# A nanobody against a core-binding domain

The target is a core-binding (CB) domain-containing protein from Pseudonocardiaceae.

Target sequence: MTVGQWLDIWLATRHAIRPATQRIYTQLVRDYVKPGLGNVALTELTIGRVQAMFTSLLRANATRVRPLSATTLQRIREVLRAALNGAIRRG

Starting nanobody, numbered sequentially rather than by an antibody scheme: QVQLQESGGGLVQAGGSLRLSCVASGRVSSDMVNVWFRQAPGKERKFVAAISGSATLYAESVKGRFTISRDNAKNTVHLQMNSLKPEDTAVYYCHSLDIYLAEHYWGKGTQVTVSS

Predicted complex (target, then binder):
Amino acid sequence: MTVGQWLDIWLATRHAIRPATQRIYTQLVRDYVKPGLGNVALTELTIGRVQAMFTSLLRANATRVRPLSATTLQRIREVLRAALNGAIRRG
Amino acid sequence: QVQLQESGGGLVQAGGSLRLSCVASGRVSSDMVNVWFRQAPGKERKFVAAISGSATLYAESVKGRFTISRDNAKNTVHLQMNSLKPEDTAVYYCHSLDIYLAEHYWGKGTQVTVSS
């Protein structure tokens, strides 16, 4: 199982959150997380690799014509933390 | 828009089997994640099984007894339920996530009743 496959299943199982929040999380994972981590085997994922991906996103964001807001970046971090805790608990 | 229709529910004795189906119609894409949930009377809706491409995930309570599968040619997701127990009694809901559009769809549910 890849990180991308896990994230997609994790997103699909978040039925208790508001639909608008689910949509935002799905969009953030699709656009900003899966490109960097999606092909990594879930068993090979480390905290360091997640931090490196997020650091790379921050550096790339600084050069965007329309940078992501600090709120959006924090939400990406929150989604990553929530999904990885789910992966640890699910195996 | 995508419409989901569950079928295959019914009454079965403990130890028996049922096969649920969920047919998707409308604007269906290949980037769908399919999930089965169930809800027993007076309880919260709970995860049962999910499929995304070749990847599958099961709730611990059904692992080894239930099998999720997808027939992409028919836009149909199945849940094969073997060795059924009274605790499996619930309304079973089909759920689909279109990853590309970030859209979530729900079926109306099908009743499964397992008598002891």

Every structure and outcome here is predicted by computation, and none has been measured.

## CDR3 and CDR2 along the target helices

Round 1. What does p.Leu97Ile/p.Ile99Asp/p.Tyr100Val do in the binder's CDR3?

Result: The set is predicted to be strongly deleterious. In the parent sequence, the best design so far, Leu97 rests on target Leu11 and Ala12, Ile99 meets target Asp8, and Tyr100 makes a backbone hydrogen bond with target Arg30. The variant cannot be placed reliably, so repulsion between its Asp99 and target Asp8 is only a possibility.

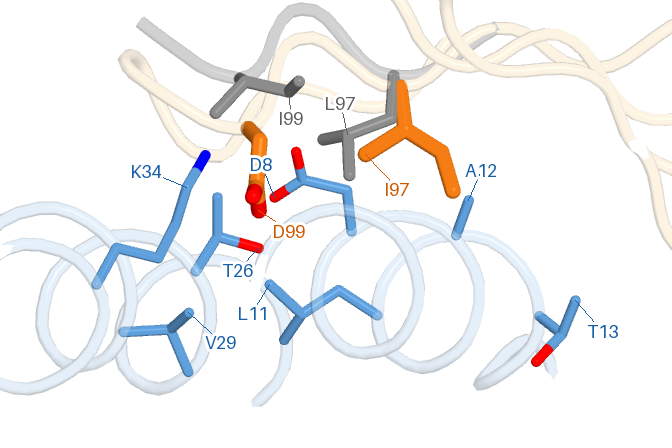
Swaps p.Leu97Ile/p.Ile99Asp overlaid on the earlier pose near target Asp8, Leu11 and Ala12, with old side chains gray, new ones orange and target residues blue. Throughout, dashed lines are the polar contacts of just the one model drawn; the discussion ignores those that don't recur across predictions.

Round 2. How does p.Thr56Ile/p.Leu97Gly/p.Ile99Leu fare?

Result: It is predicted to be deleterious. Binder positions 56 and 99 keep their partners, but glycine has no side chain to cover target Leu11 and Ala12. Binder Val35 and Ser52 also lose contacts, and His95 loses its hydrogen bond to the target's Ala12 backbone, suggesting a wider loosening.

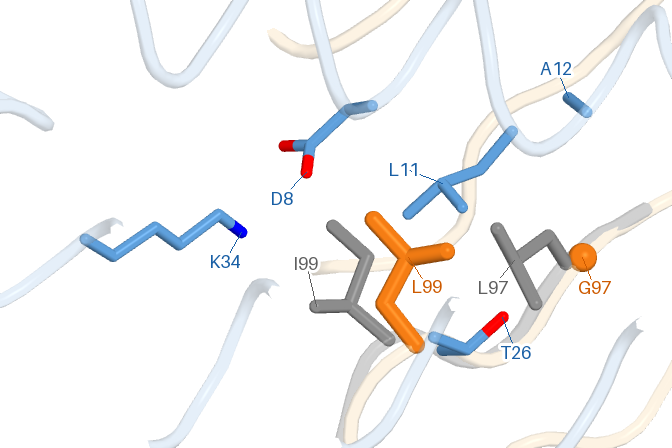
Swaps p.Leu97Gly/p.Ile99Leu beside target Asp8, Leu11 and Ala12.

Round 3. What follows from p.Ala50Lys/p.Leu57Ile/p.Tyr100Ala?

Result: The predicted effect is deleterious, and the pose changes. Binder Ala50 and Leu57 originally cover target Ile9. Now Lys50 hydrogen-bonds to target Gln22 and the backbone of Ala12 and Arg14, Ile57 moves to target Pro19 and Gln22, and Ala100 has no stable partner. A long, charged lysine may fit poorly against a nonpolar patch.

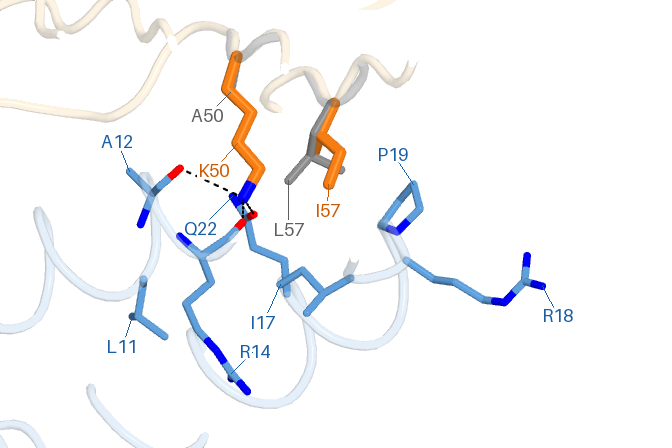
Swaps p.Ala50Lys/p.Leu57Ile near target Ala12, Arg14, Pro19 and Gln22, with the old binder overlaid on the new pose.

Round 4. What does p.His95Trp do alone?

Result: This swap is predicted to be strongly deleterious. Binder His95 lies against target Ala12 and hydrogen-bonds to its backbone. Tryptophan yields no dependable pose, perhaps because its double ring is too bulky.

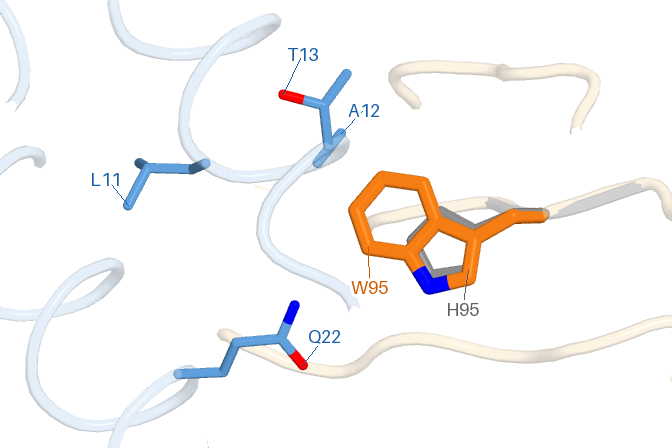
Swap p.His95Trp overlaid on the earlier pose near target Ala12 and Gln22.

Round 5. How does CDR3 respond to p.Leu97Val/p.Tyr100Arg/p.Glu103Gln?

Result: Together they are predicted to be deleterious. The shorter Val97 reaches target Ala12 but not Leu11, Arg100 only grazes target Arg30, and uncharged Gln103 gives up the salt bridge to target Arg23. Binder His95 also loses its packing against Ala12. Any of these losses could contribute.

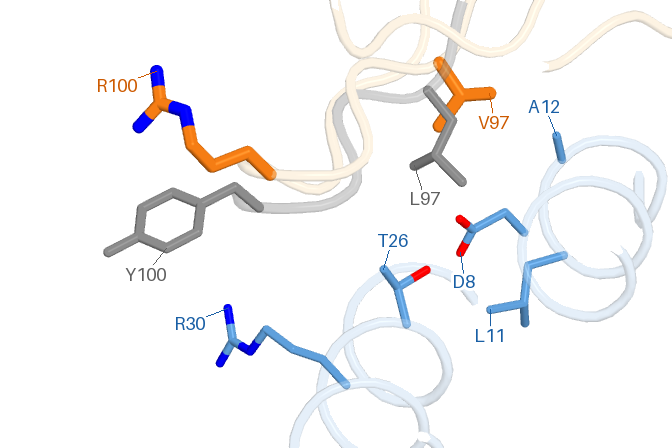
Swaps p.Leu97Val/p.Tyr100Arg with target Leu11, Ala12 and Arg30.

## CDR1 and CDR2 around target Gln5 to Thr13

Round 6. What happens with p.Val35Leu/p.Ser54Leu/p.Leu101Tyr, one swap in each CDR?

Result: A strongly deleterious effect is predicted, with no trustworthy pose. In the parent sequence, Val35 sits against target Ala12 and Thr13, while Ser54 and Leu101 hardly reach the target. Crowding by Leu35 is plausible but is not tested separately.

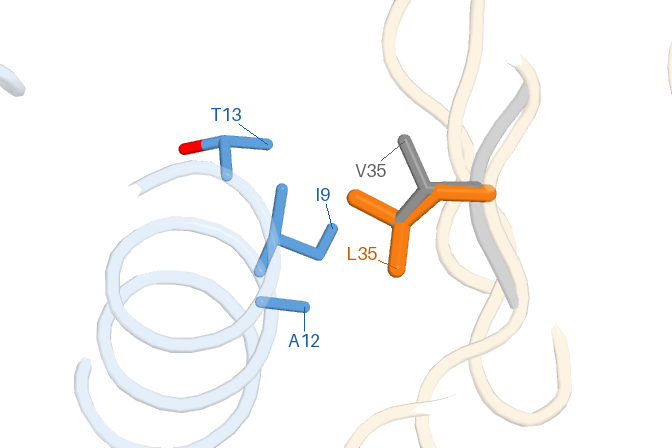
Swap p.Val35Leu overlaid on the earlier pose near target Ile9, Ala12 and Thr13.

Round 7. What is the effect of p.Leu57Trp in CDR2?

Result: Tryptophan is predicted to be deleterious. It keeps leucine's contacts with target Trp6 and Ile9 and adds Met1, but binder Ser52 loses touch with Ile9. The larger ring may gain its reach at a neighbor's expense.

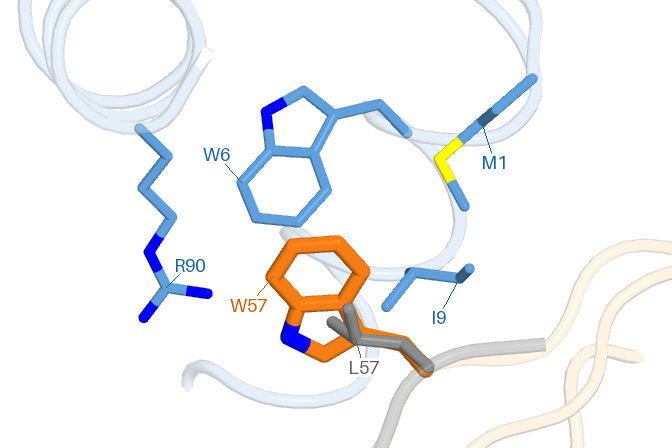
Swap p.Leu57Trp among target Met1, Trp6, Ile9 and Arg90.

Round 8. How does p.Val33Thr fare in CDR1?

Result: It is predicted to be beneficial and joins the parent sequence. Threonine keeps valine's contacts with target Asp8 and Ile9 but releases Ala12. Binder Ser52 gains packing and a backbone hydrogen bond with target Gln5, and binder Leu97 reaches Asp8. Threonine is about valine's size, and its hydroxyl may be a better neighbor for the acidic Asp8.

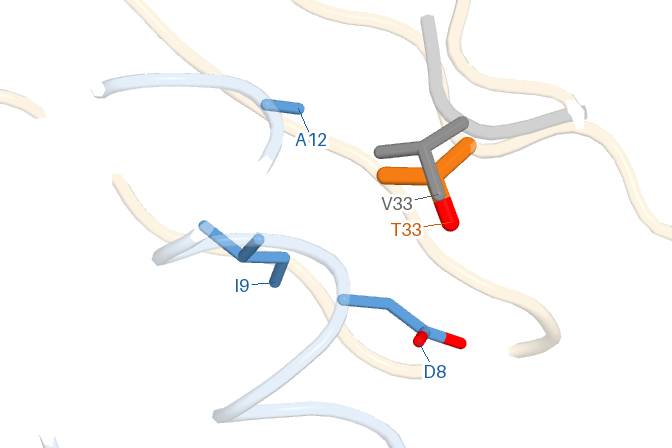
Swap p.Val33Thr beside target Asp8, Ile9 and Ala12.

Round 9. What does p.Ser54Thr do in CDR2?

Result: The swap is predicted to be neutral and is not kept. Either residue merely brushes target Gln5, so the extra methyl group probably has little to act on.

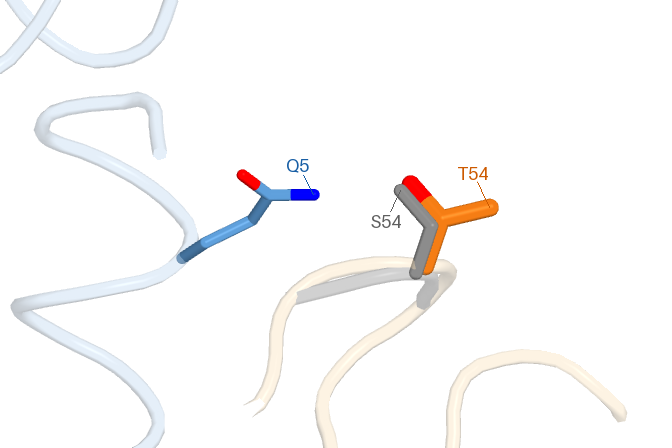
Swap p.Ser54Thr near target Gln5.

Round 10. What comes of p.Thr33Tyr/p.Ala55Asn/p.Ile99Tyr?

Result: The combination is predicted to be strongly deleterious. Binder Ile99 lies against target Arg30 in this parent sequence, whereas Tyr99 spreads over target Asp8, Leu11, Thr26, Val29, Arg30 and Lys34, hydrogen-bonding with Asp8 and Arg30. However, Tyr33 loses target Ile9, Asn55 leaves target Met1 and Gln5, and binder Val35 comes off target Ala12 and Thr13. The new contacts apparently cannot replace that packing.

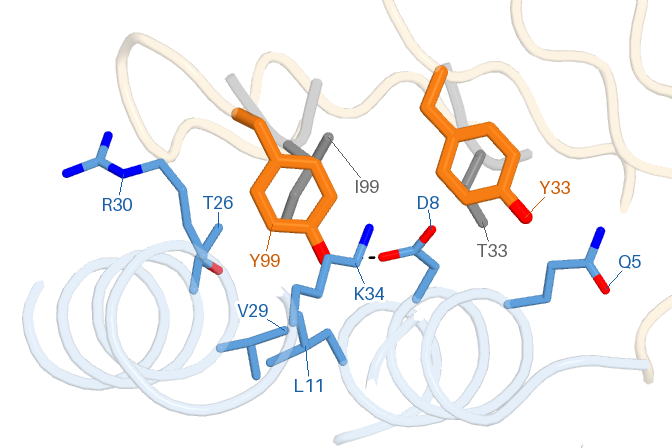
Swaps p.Thr33Tyr/p.Ile99Tyr with target Asp8, Leu11, Thr26 and Arg30.

Round 11. What comes of p.Ser52Ala/p.Ser54Thr/p.Ile99Thr?

Result: These swaps are predicted to be beneficial, and all enter the parent sequence. Ala52 retains serine's contacts with target Gln5 and Ile9, Thr54 stays peripheral, and position 99 shifts from target Arg30 to Asp8. Binder Leu97 loses Asp8, and His104 loses a hydrogen bond to target Gln22. The contacts do not clearly explain the gain. Since p.Ser54Thr alone is neutral, the likelier contributors are nonpolar alanine beside Ile9 and polar threonine beside Asp8.

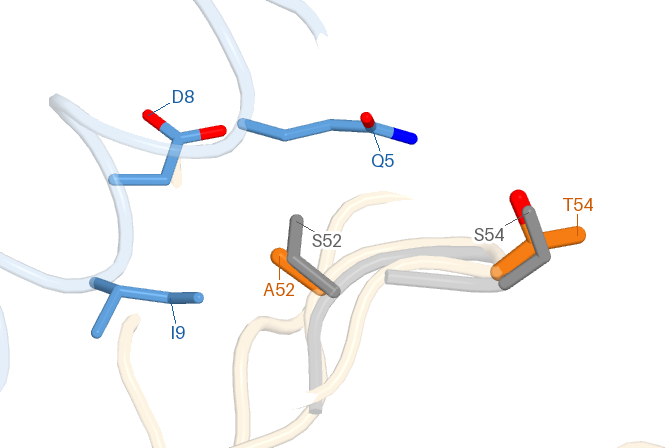
Swaps p.Ser52Ala/p.Ser54Thr beside target Gln5, Asp8 and Ile9.

## CDR3 and CDR1 around target Ala12 and Thr26

Round 12. How does the binder respond to p.Asp98Gly in CDR3?

Result: Glycine is predicted to be strongly deleterious. Asp98 only skims target Thr26, yet without it binder Thr99 leaves target Asp8 and binder His104 loses its hydrogen bond to Thr26. Aspartate may support a loop shape that flexible glycine cannot hold.

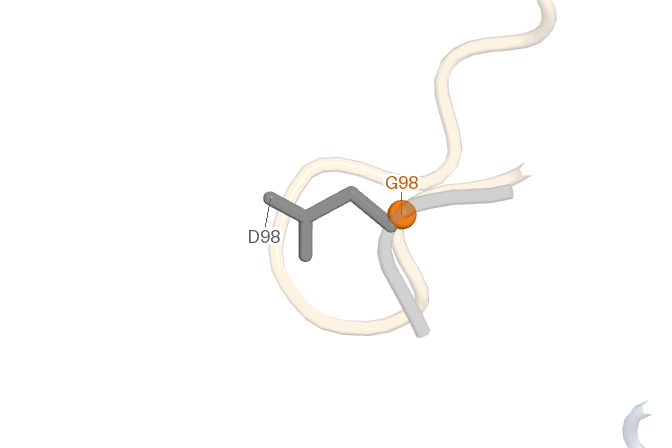
Swap p.Asp98Gly, with no target residue near enough to draw.

Round 13. What does p.Thr33Ile/p.Thr56Gln/p.Leu101Phe do?

Result: The prediction is strongly deleterious. Ile33 adds target Ala12 to its Asp8 and Ile9 contacts, as valine does, while binder positions 56 and 101 remain marginal. Binder Ala52 loses packing against target Gln5, and His104 its bond to target Thr26. This fits a preference for a small polar residue at 33, though the other swaps may share the blame.

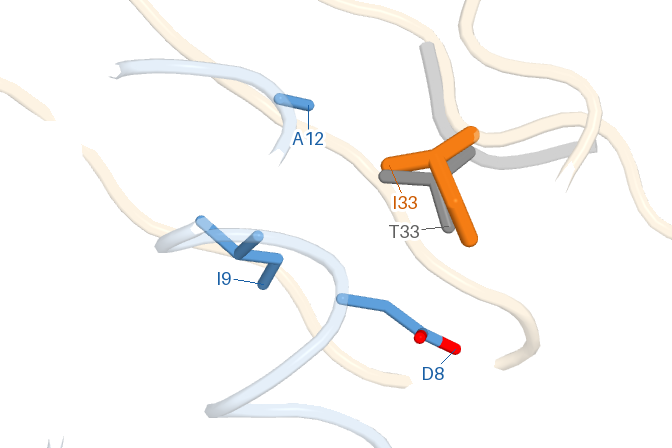
Swap p.Thr33Ile beside target Asp8, Ile9 and Ala12.

Round 14. What happens with p.Val35Asn in CDR1?

Result: Asparagine is predicted to be strongly deleterious. Valine's packing against target Ala12 and Thr13 dwindles to a faint touch on Ala12. Despite some gains elsewhere, binder Thr33, Ala55 and Leu97 lose target Ile9, Gln5 and Ala12, respectively. A polar amide probably suits this close-packed site poorly.

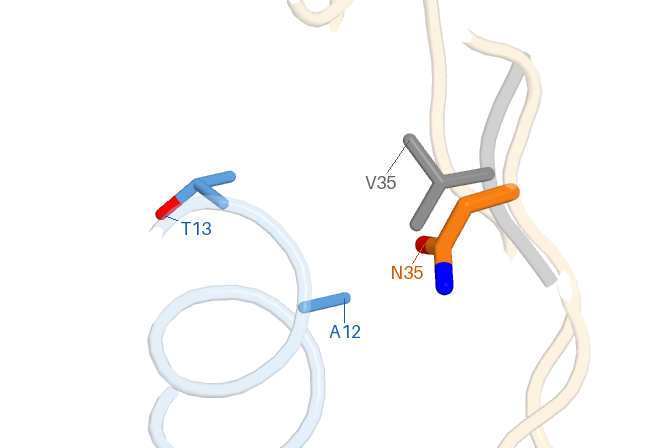
Swap p.Val35Asn facing target Ala12 and Thr13.

Round 15. How does p.His95Tyr fare in CDR3?

Result: It is predicted to be neutral, so histidine stays. Tyrosine keeps target Ala12, adds Ala16 and hydrogen-bonds to Gln22, while binder His104 trades target Gln22 and Thr26 for Pro19. The gains and losses may cancel.

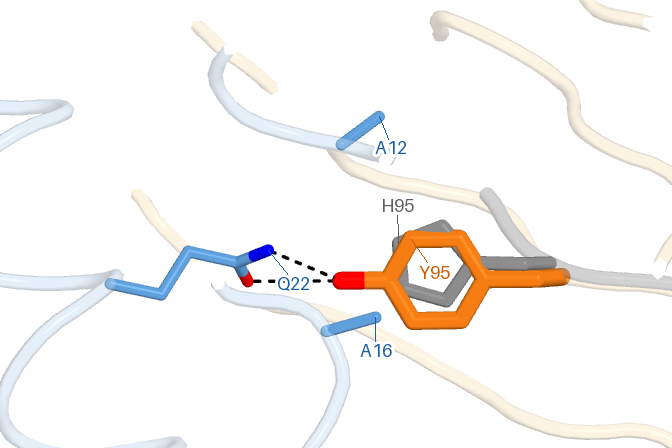
Swap p.His95Tyr with target Ala12, Ala16 and Gln22.

Round 16. What is the effect of p.Val35Ala?

Result: This swap is predicted to be strongly deleterious. Alanine falls short of target Ala12 and Thr13, and binder Thr33 loses target Ile9. Being nonpolar seems insufficient here without valine's size and shape.

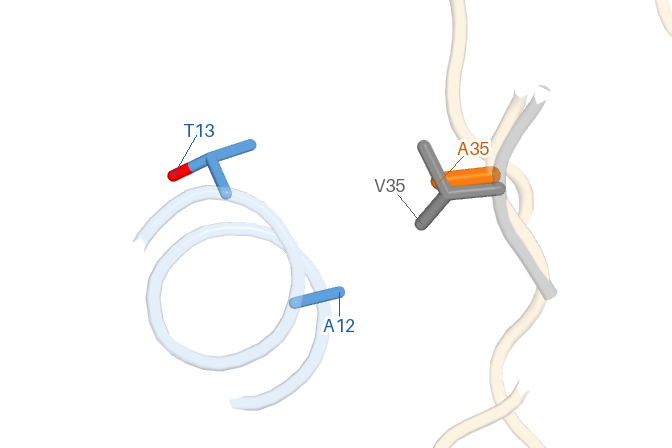
Swap p.Val35Ala facing target Ala12 and Thr13.

Round 17. What follows from p.His95Val/p.Asp98Thr/p.Thr99Lys?

Result: The set is predicted to be strongly deleterious. It alters the binder residues that meet target Ala12 and Asp8, along with the aspartate that may shape CDR3. With no reliable pose, the cause remains open.

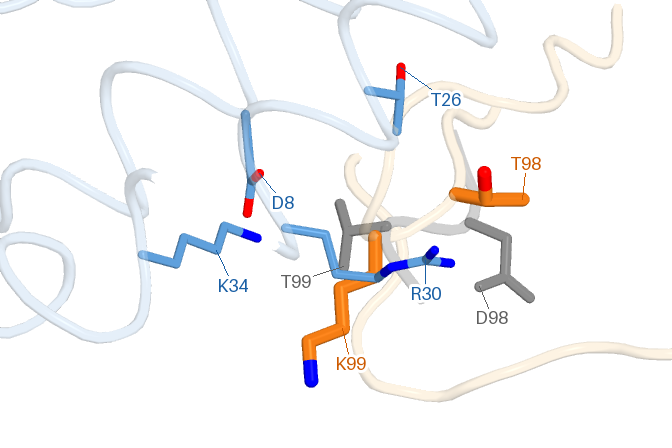
Swaps p.Asp98Thr/p.Thr99Lys overlaid on the earlier pose near target Asp8, Thr26, Arg30 and Lys34.

## The whole interface

The best design carries p.Val33Thr/p.Ser52Ala/p.Ser54Thr/p.Ile99Thr from rounds 8 and 11. It is predicted to be far better than the start, with a confidently modelled interface.

Final sequence: QVQLQESGGGLVQAGGSLRLSCVASGRVSSDMTNVWFRQAPGKERKFVAAIAGTATLYAESVKGRFTISRDNAKNTVHLQMNSLKPEDTAVYYCHSLDTYLAEHYWGKGTQVTVSS

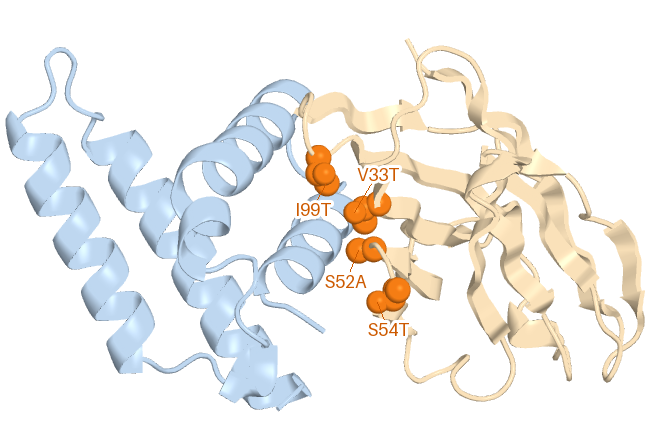
The final complex, with the target pale blue, the binder pale orange and side chains that differ from the start as orange spheres.

The predictions favor a binder that fits compact side chains against the target helix from Gln5 to Thr13. Single swaps give the clearest guidance for the binder: threonine at 33 beside target Asp8 and Ile9, valine at 35 against target Ala12 and Thr13, leucine over tryptophan at 57, histidine or tyrosine at 95, and aspartate over glycine at 98.

Combined swaps point less firmly to alanine at 50 and 52, leucine at 97 and threonine at 99. Binder Tyr100, Ala102 and His104 extend the interface to target Arg30, Thr26 and Gln22. The binder's framework residues Phe37, Arg45, Phe47 and Trp106 cover target Thr13 and His15, though no round varies them.

The predictions disfavor shrinking position 35 or making it polar, tryptophan at 57 or 95, glycine at 98, and new contacts that come at the cost of packing against target Ile9, Ala12 and Thr13.